Side-chain substitutions in a minibinder for a small secreted protein

The target is a small secreted protein from leotiomyceta.

Target sequence: MRFQSITILSLAALAIAAPMKRQSGPVLADTTYNEISIAGGVAGDAEAEALAKFSALDLQNPENIDPADITFLGEVNNVANDAEKEAFNPAVEAATGDEADQIQNGKIKNKVLKLMATKIQLQAKQAQGDDSVAEKLADETKKLNNNIATDKKNAGQTSIAESFDATISGGGK

Starting binder sequence: DSGMTVEEELDAMAEAFKEVVKKNSPEEVREAYRLLLYVIAMMPQQGRANLRDASRFTNKLAEAMRQ

Predicted starting complex, target first:
Amino acid sequence: MRFQSITILSLAALAIAAPMKRQSGPVLADTTYNEISIAGGVAGDAEAEALAKFSALDLQNPENIDPADITFLGEVNNVANDAEKEAFNPAVEAATGDEADQIQNGKIKNKVLKLMATKIQLQAKQAQGDDSVAEKLADETKKLNNNIATDKKNAGQTSIAESFDATISGGGK
Amino acid sequence: DSGMTVEEELDAMAEAFKEVVKKNSPEEVREAYRLLLYVIAMMPQQGRANLRDASRFTNKLAEAMRQ
Repeated sequence: MRFQSITILSLAALAIAAPMKRQSGPVLADTTYNEISIAGGVAGDAEAEALAKFSALDLQNPENIDPADITFLGEVNNVANDAEKEAFNPAVEAATGDEADQIQNGKIKNKVLKLMATKIQLQAKQAQGDDSVAEKLADETKKLNNNIATDKKNAGQTSIAESFDATISGGGK
Repeated sequence: DSGMTVEEELDAMAEAFKEVVKKNSPEEVREAYRLLLYVIAMMPQQGRANLRDASRFTNKLAEAMRQ
């Protein structure tokens, strides 16, 4: 990379050099589906995109994930499932040719988001004493990896997001 | 200026990324994008960015790549 990205490199170096800070309490603030969605843009990096959305969580210490954040992750899964059924599936069926493929790419990225949220939620529950989730965690991790692989096969293709009117909150019971 | 807010830092990175998209190959664009995803993934654990900052930033990057 020559000189095209001096601002990016300078800001990236500063961000990377900053000291790590311990987190306490819930860190996933209320949002909307359209704000947290990773479906738009380009296929190929859905795993990293999903992780960036949840990056306020200390994933190396899942025993410390706040119960409100565990609830939030469950709501991401619920809302992303609803978006698939009510927005993505009808849009794919209505589209043809390249557009249908591009919406399907967005649907795959939406699956990566919801499955990442579920994997993190189950890891937190397991680390916090729920041994009953082990089989589900393995199954959901397998589904997650399959969708990440599909996204990578489509790398470089356009992905189209579908709007879906929903809120996501960890303040639920 | 070292007095930039997190939002100003992220906006500056997003604006620089738009130039990368215009001037570089698709593969180079994706490399810059991955660097920026790594950067935003580090910032919340450092207490510098939150979910809204991450979402706003990554959504701007995705929009730039769609153009």

None of these binders has been made or tested, so every structure and every effect on binding is a prediction.

1. Q: What happens with L37Y, in the binder's second helix? A: The variant ranks far worse than the starting design, which remains the incumbent. L37 rests against target A48 and E49, whereas the tyrosine variant cannot be placed reliably on the target. The ring may be too large for the site, but there are no trustworthy new contacts to confirm this.

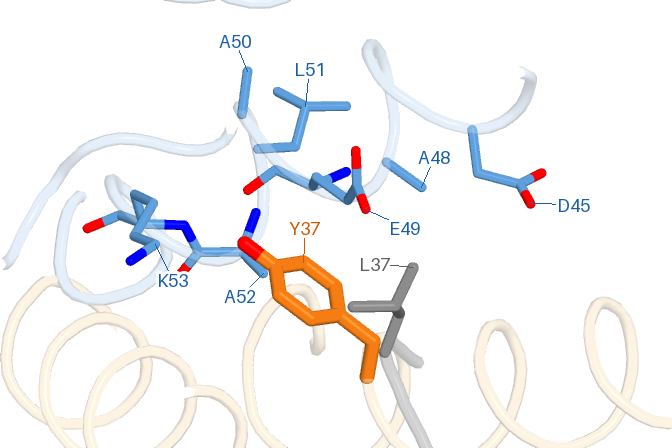
L37Y laid onto the earlier design's pose near target A48, E49 and A52, with the old side chain gray, the new one orange and target residues blue. These views use one predicted model apiece and draw its polar contacts as dashes; some don't hold up in repeat predictions, and the text doesn't count them.

2. Q: How does S55N, in the third helix, fare? A: It is computed to be strongly unfavorable and is dropped. The binder's serine touches target E35 and K53 and hydrogen-bonds to K53. With asparagine, the arrangement of the complex becomes uncertain. Both side chains can form hydrogen bonds, so size or geometry probably matters here as well as polarity.

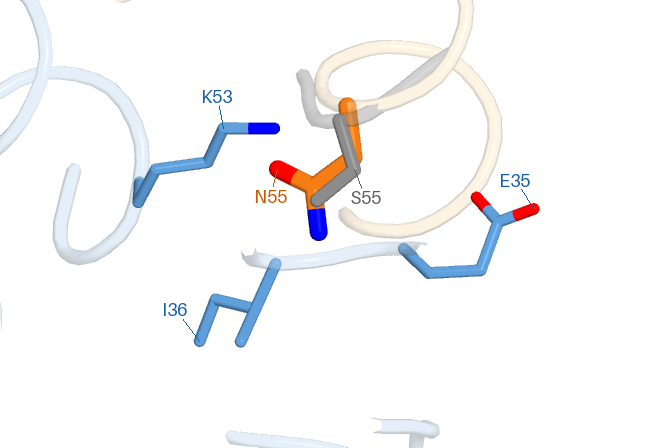
S55N beside target E35, I36 and K53.

3. Q: What about L37F, back in the second helix? A: This variant ranks far worse than the incumbent. Leucine's fit against target A48 and E49 again gives way to a complex with no dependable structure. Phenylalanine lacks tyrosine's hydroxyl, so the likely problem is what the two share, a broad, rigid ring.

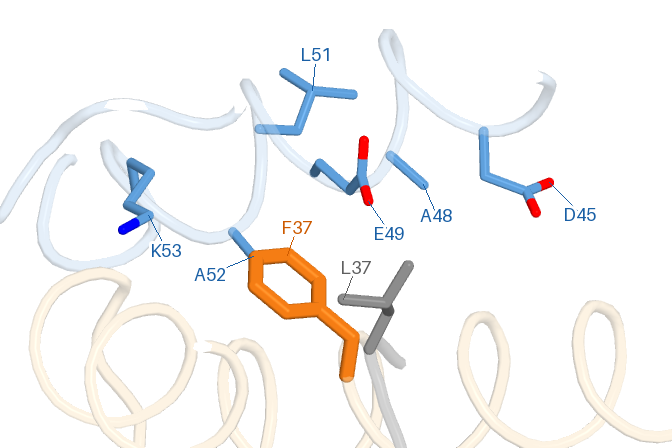
L37F laid onto the earlier design's pose near target A48, E49 and A52.

4. Q: What does A12R do in the first helix? A: It is predicted to stabilize the complex greatly, and the variant becomes the incumbent. Alanine hardly reaches target L11, while arginine lies against it, plausibly using the hydrocarbon part of its long side chain. Elsewhere, binder V20, L35 and Q46 gain contacts with target F3, M1 and P19, respectively. Binder L51 leaves target L28, and binder T58 loses its hydrogen bond to target K53. The benefit may therefore reflect a wider adjustment of the interface.

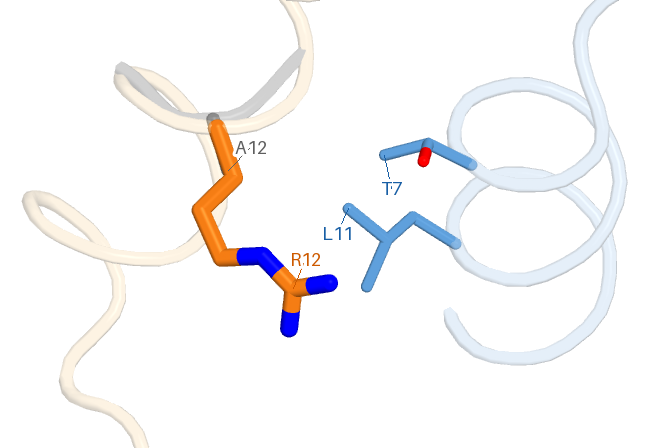
A12R beside target T7 and L11.

5. Q: How do P44S in the second helix and A62Q in the third perform together? A: The pair ranks better, and both join A12R in the incumbent. Serine keeps proline's contacts with target S55 and A56. Where alanine only grazes target G40 and G41, glutamine sits against both and hydrogen-bonds to the target's I38 and G40 backbone and to its E49. An amide suits exposed backbone because it both donates and accepts hydrogen bonds. These gains may outweigh the losses, which include the backbone bond between binder Q45 and target K21, but neither substitution can be credited alone.

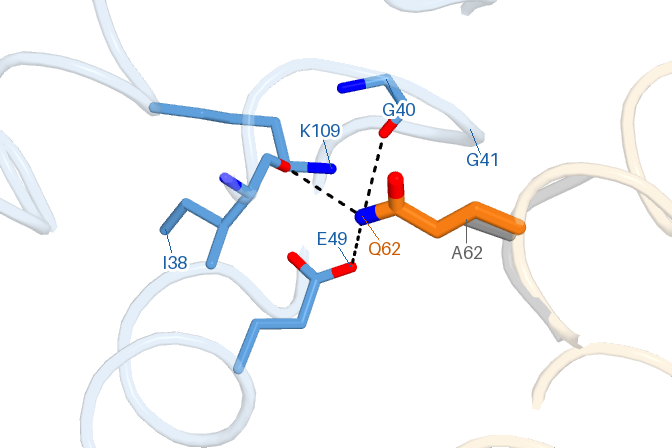
A62Q among target I38, G40, G41 and E49.

6. Q: What follows from V20I in the first helix with E31F in the second? A: The ranking is about the same, so the incumbent stays. Binder residue 20 trades target F3 for I8. Phenylalanine keeps glutamate's contact with target F3 but gives up the salt bridge and backbone hydrogen bond to target R2. Binder L35 also reaches target I8, while binder A16 loses target T7 and I8. New nonpolar contacts may offset the losses, or the bonds to R2 may contribute little.

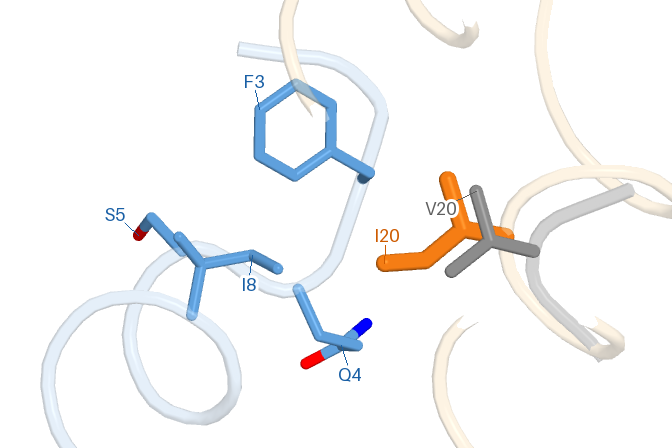
V20I near target F3, Q4, S5 and I8.

7. Q: Where does a variant with R34S in the second helix and L51Y in the third land? A: It is far inferior by the score and is set aside. Serine scarcely reaches target D45, with which arginine forms a salt bridge. Tyrosine retains leucine's contacts with target I36, K53 and F72 and adds A29 and T31. Meanwhile, binder Q62 loses its bond to the target's I38 backbone and its packing against G40, and binder S44 leaves target A56. The missing charge pair, displacement by the larger ring, or both could be responsible.

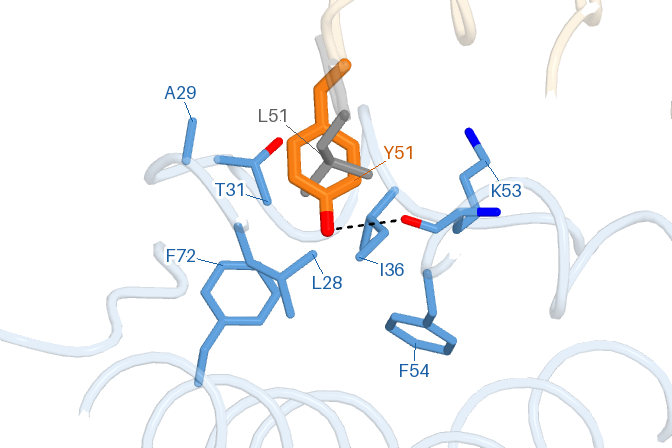
L51Y among target A29, T31, I36, K53 and F72.

8. Q: What is the effect of E27D and A32D, both in the second helix? A: Together they are computed to be roughly neutral, and neither is kept. The shorter acid at binder position 27 loses the salt bridge to target R2. Binder D32 keeps alanine's contact with target F3, adds Q4, and hydrogen-bonds to the backbone of Q4 and S5. Binder F17 and V20 also gain contacts nearby, so one set of interactions may simply replace another.

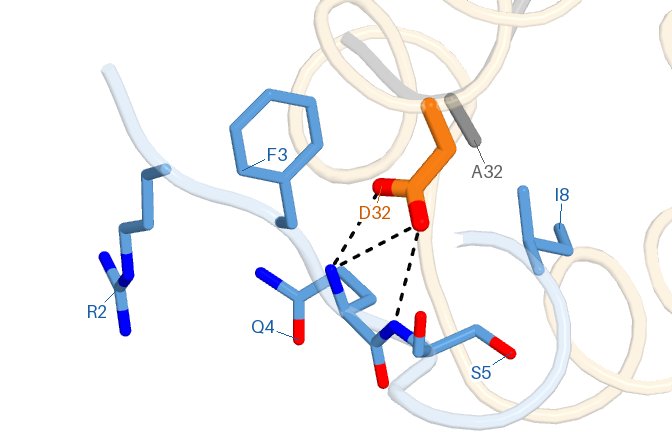
A32D beside target F3, Q4 and S5.

9. Q: Suppose A16L in the first helix is combined with R30W in the second: what then? A: The combination is predicted to destabilize the complex, and the incumbent stands. Alanine nestles against target T7 and I8, but the larger leucine holds no consistent contact. Tryptophan exchanges arginine's contact with target G156 for V42, G44 and D45. A poorer fit at binder position 16, or the removal of positive charge near target D45, might explain the decline.

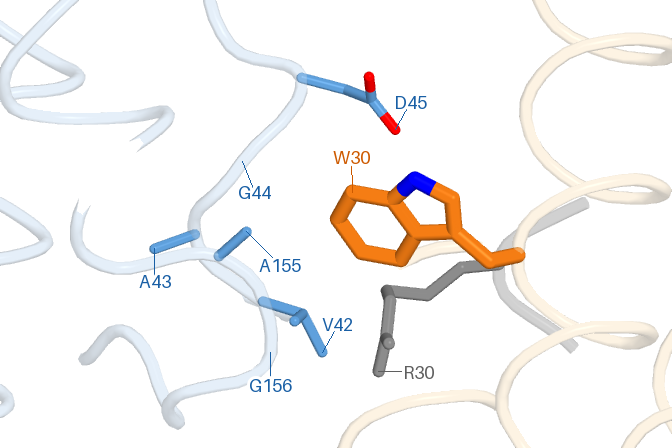
R30W near target V42, G44, D45 and G156.

10. Q: How does Y38L, in the second helix, compare with the incumbent? A: It ranks about level and is not adopted. Tyrosine leans on target I16, whereas leucine finds no lasting partner. Binder M42 takes up contact with I16 instead, which suggests that a neighbor one helical turn away can cover the same nonpolar surface.

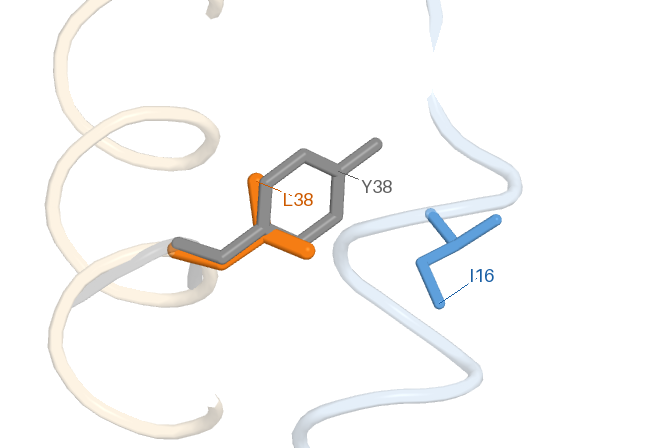
Y38L beside target I16.

11. Q: What comes of L35I, also in the second helix? A: The variant is neither superior nor inferior by the score, so leucine stays. Moving the side chain's branch closer to the backbone loses the contact with target M1, while binder Q45 regains its backbone hydrogen bond with target K21. Either these changes balance, or neither carries much weight.

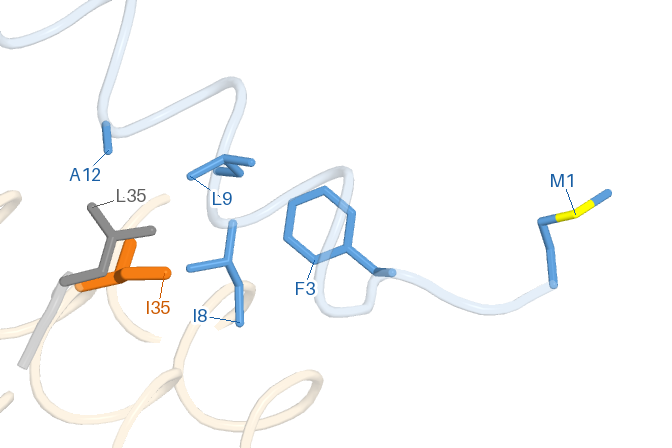
L35I near target M1, F3, I8 and A12.

12. Q: And L36W in the second helix, together with R52Y in the third? A: The predicted stability of the complex is essentially unchanged, as is the incumbent. Tryptophan meets target T7 and L11 in place of leucine's partner, I8. Arginine only brushes target E35, and tyrosine makes no persistent contact. Binder A16 and V39 lose their target contacts, while binder E28 reaches target M1 and binder Q45 bonds to the target's K21 backbone. The pair seems to redistribute contacts without net benefit.

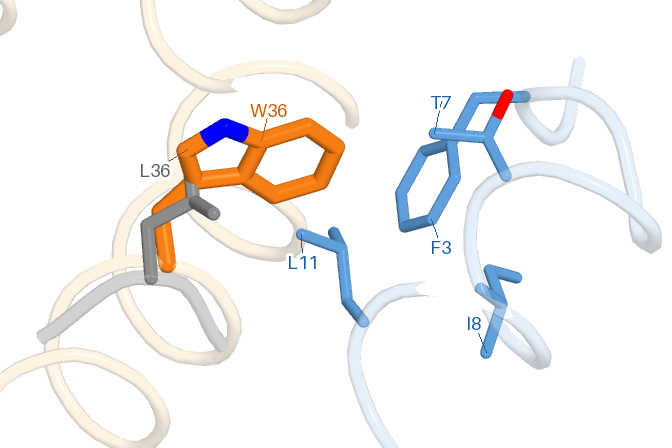
L36W among target F3, T7, I8 and L11.

13. Q: What do V20L in the first helix and L35F in the second bring? A: They rank about the same as the incumbent and are not carried forward. Binder residue 20 loses target F3 and only skims S5 and I8. Binder residue 35 moves from target M1 onto the helical residues I8, L9 and A12. That nonpolar surface is a reasonable partner for a ring, which may compensate for the looser contact at position 20.

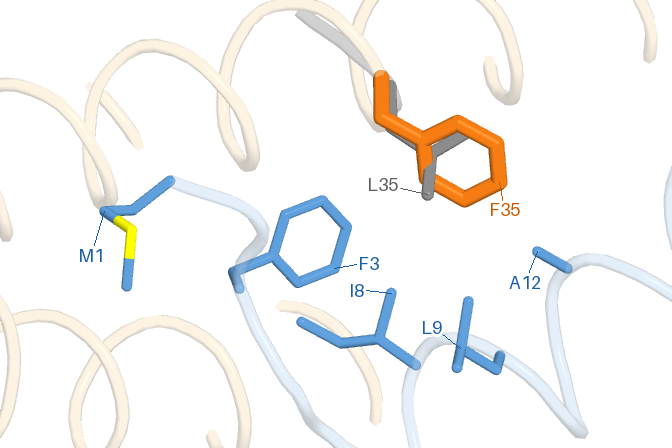
L35F near target M1, I8, L9 and A12.

14. Q: How does the complex respond to Q45F, near the end of the second helix? A: The substitution is computed to make little difference, and glutamine is retained. Glutamine touches target S55. The phenylalanine residue lies against target M20 and D58 and forms a backbone-to-backbone hydrogen bond with target S55, while binder L51 gains target T31. Rings often pair well with methionine, so the contacts do not explain the lack of improvement.

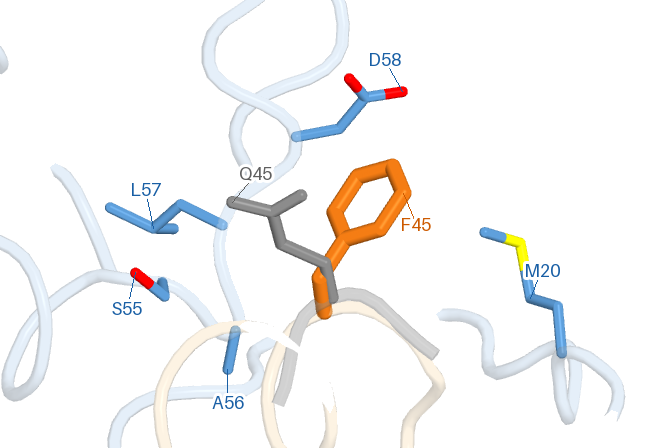
Q45F beside target M20, S55 and D58.

15. Q: What is the result of V39F in the second helix? A: It roughly ties with the incumbent, which stays. Valine sits against target A12, whereas phenylalanine reaches L11 and A15. The backbone bond from binder Q45 to target K21 returns, but binder A16 loses target T7 and I8, and binder Y38 loses target I16. The target helix appears to accommodate the ring at the expense of neighboring contacts.

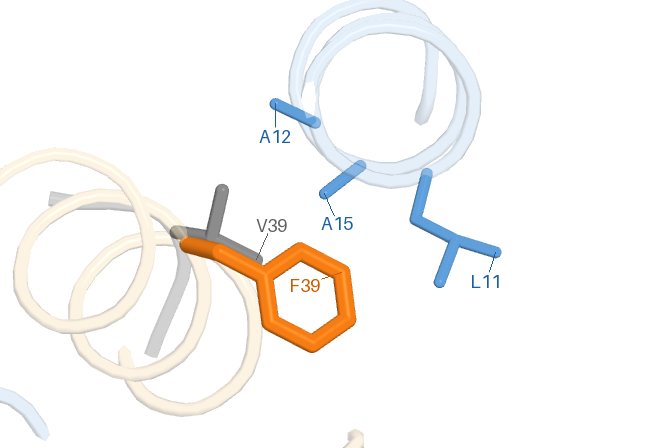
V39F beside target L11, A12 and A15.

16. Q: What if V39R in the second helix accompanies G47Y in the following loop? A: The variant ranks far worse and is discarded. In the incumbent, valine contacts target A12, and glycine lightly touches target K21 and Q23. The variant has no reliable placement from which to read new contacts. A charge facing a nonpolar helix could be costly, as could replacing a flexible loop glycine, and the two effects cannot be separated.

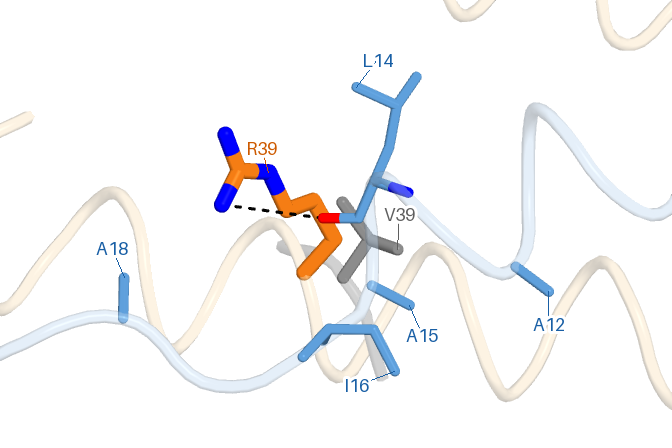
V39R near target A12, A15 and I16.

17. Q: Where does E27Y, early in the second helix, rank? A: It comes out about even, leaving the incumbent in place. Glutamate's salt bridge with target R2 gives way to tyrosine resting against the same arginine. The variant containing E27D also loses this bridge with little effect, so the charge pair seems dispensable.

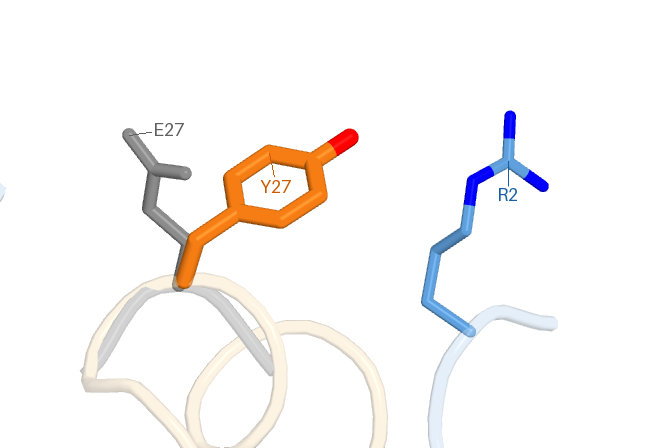
E27Y beside target R2.

18. Q: What does Q62Y do in the third helix? A: It is computed to be unfavorable, so glutamine stays. Tyrosine makes only glancing contact with target G40, losing glutamine's close fit against G40 and G41 and its hydrogen bonds to the target's I38, G40 and E49. Binder Q45 and L51 gain contacts with target K21 and T31, respectively, apparently too little to compensate. This supports the inference that the amide's hydrogen bonds matter.

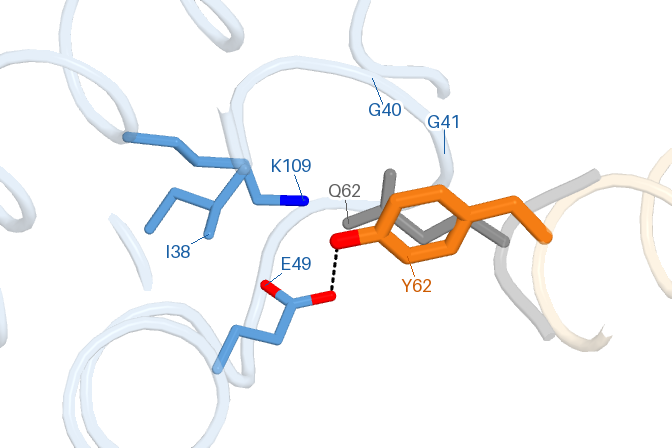
Q62Y among target I38, G40, G41 and E49.

The best design overall carries A12R, P44S and A62Q. It ranks far better than the start, and its interface is predicted with confidence.

Final binder sequence: DSGMTVEEELDRMAEAFKEVVKKNSPEEVREAYRLLLYVIAMMSQQGRANLRDASRFTNKLQEAMRQ

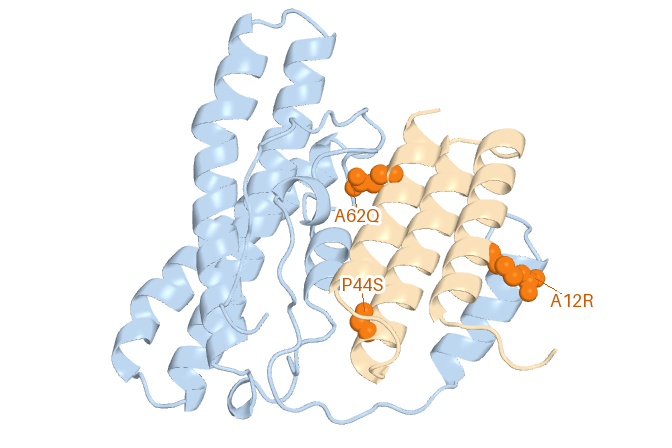
The whole final complex, with the target pale blue, the binder pale orange and the side chains changed by A12R, P44S and A62Q as orange spheres.

What, then, does this target want from a binder? The predictions favor arginine over alanine at binder position 12, although its packing against target L11 does not persist in the final model. They favor glutamine at position 62, where an amide can bond to the target's I38 and G40 backbone and to E49. Serine at position 44 comes with it, but has no separately established benefit.

The predictions also favor keeping binder L37 against target A48 and E49, and the small, polar binder S55 beside target E35 and K53. Paired substitutions argue less directly for keeping the binder's positive R34 opposite target D45, its aliphatic L51, its small A16, its R30, a nonpolar residue at 39 and glycine at 47.

The binder changes to avoid are aromatic rings at 37, asparagine at 55 and tyrosine at 62, along with the pairs R34S with L51Y, A16L with R30W, and V39R with G47Y. Much of the binder surface facing the target's N-terminal stretch tolerates substitution, but larger aromatic side chains there bring no predicted gain.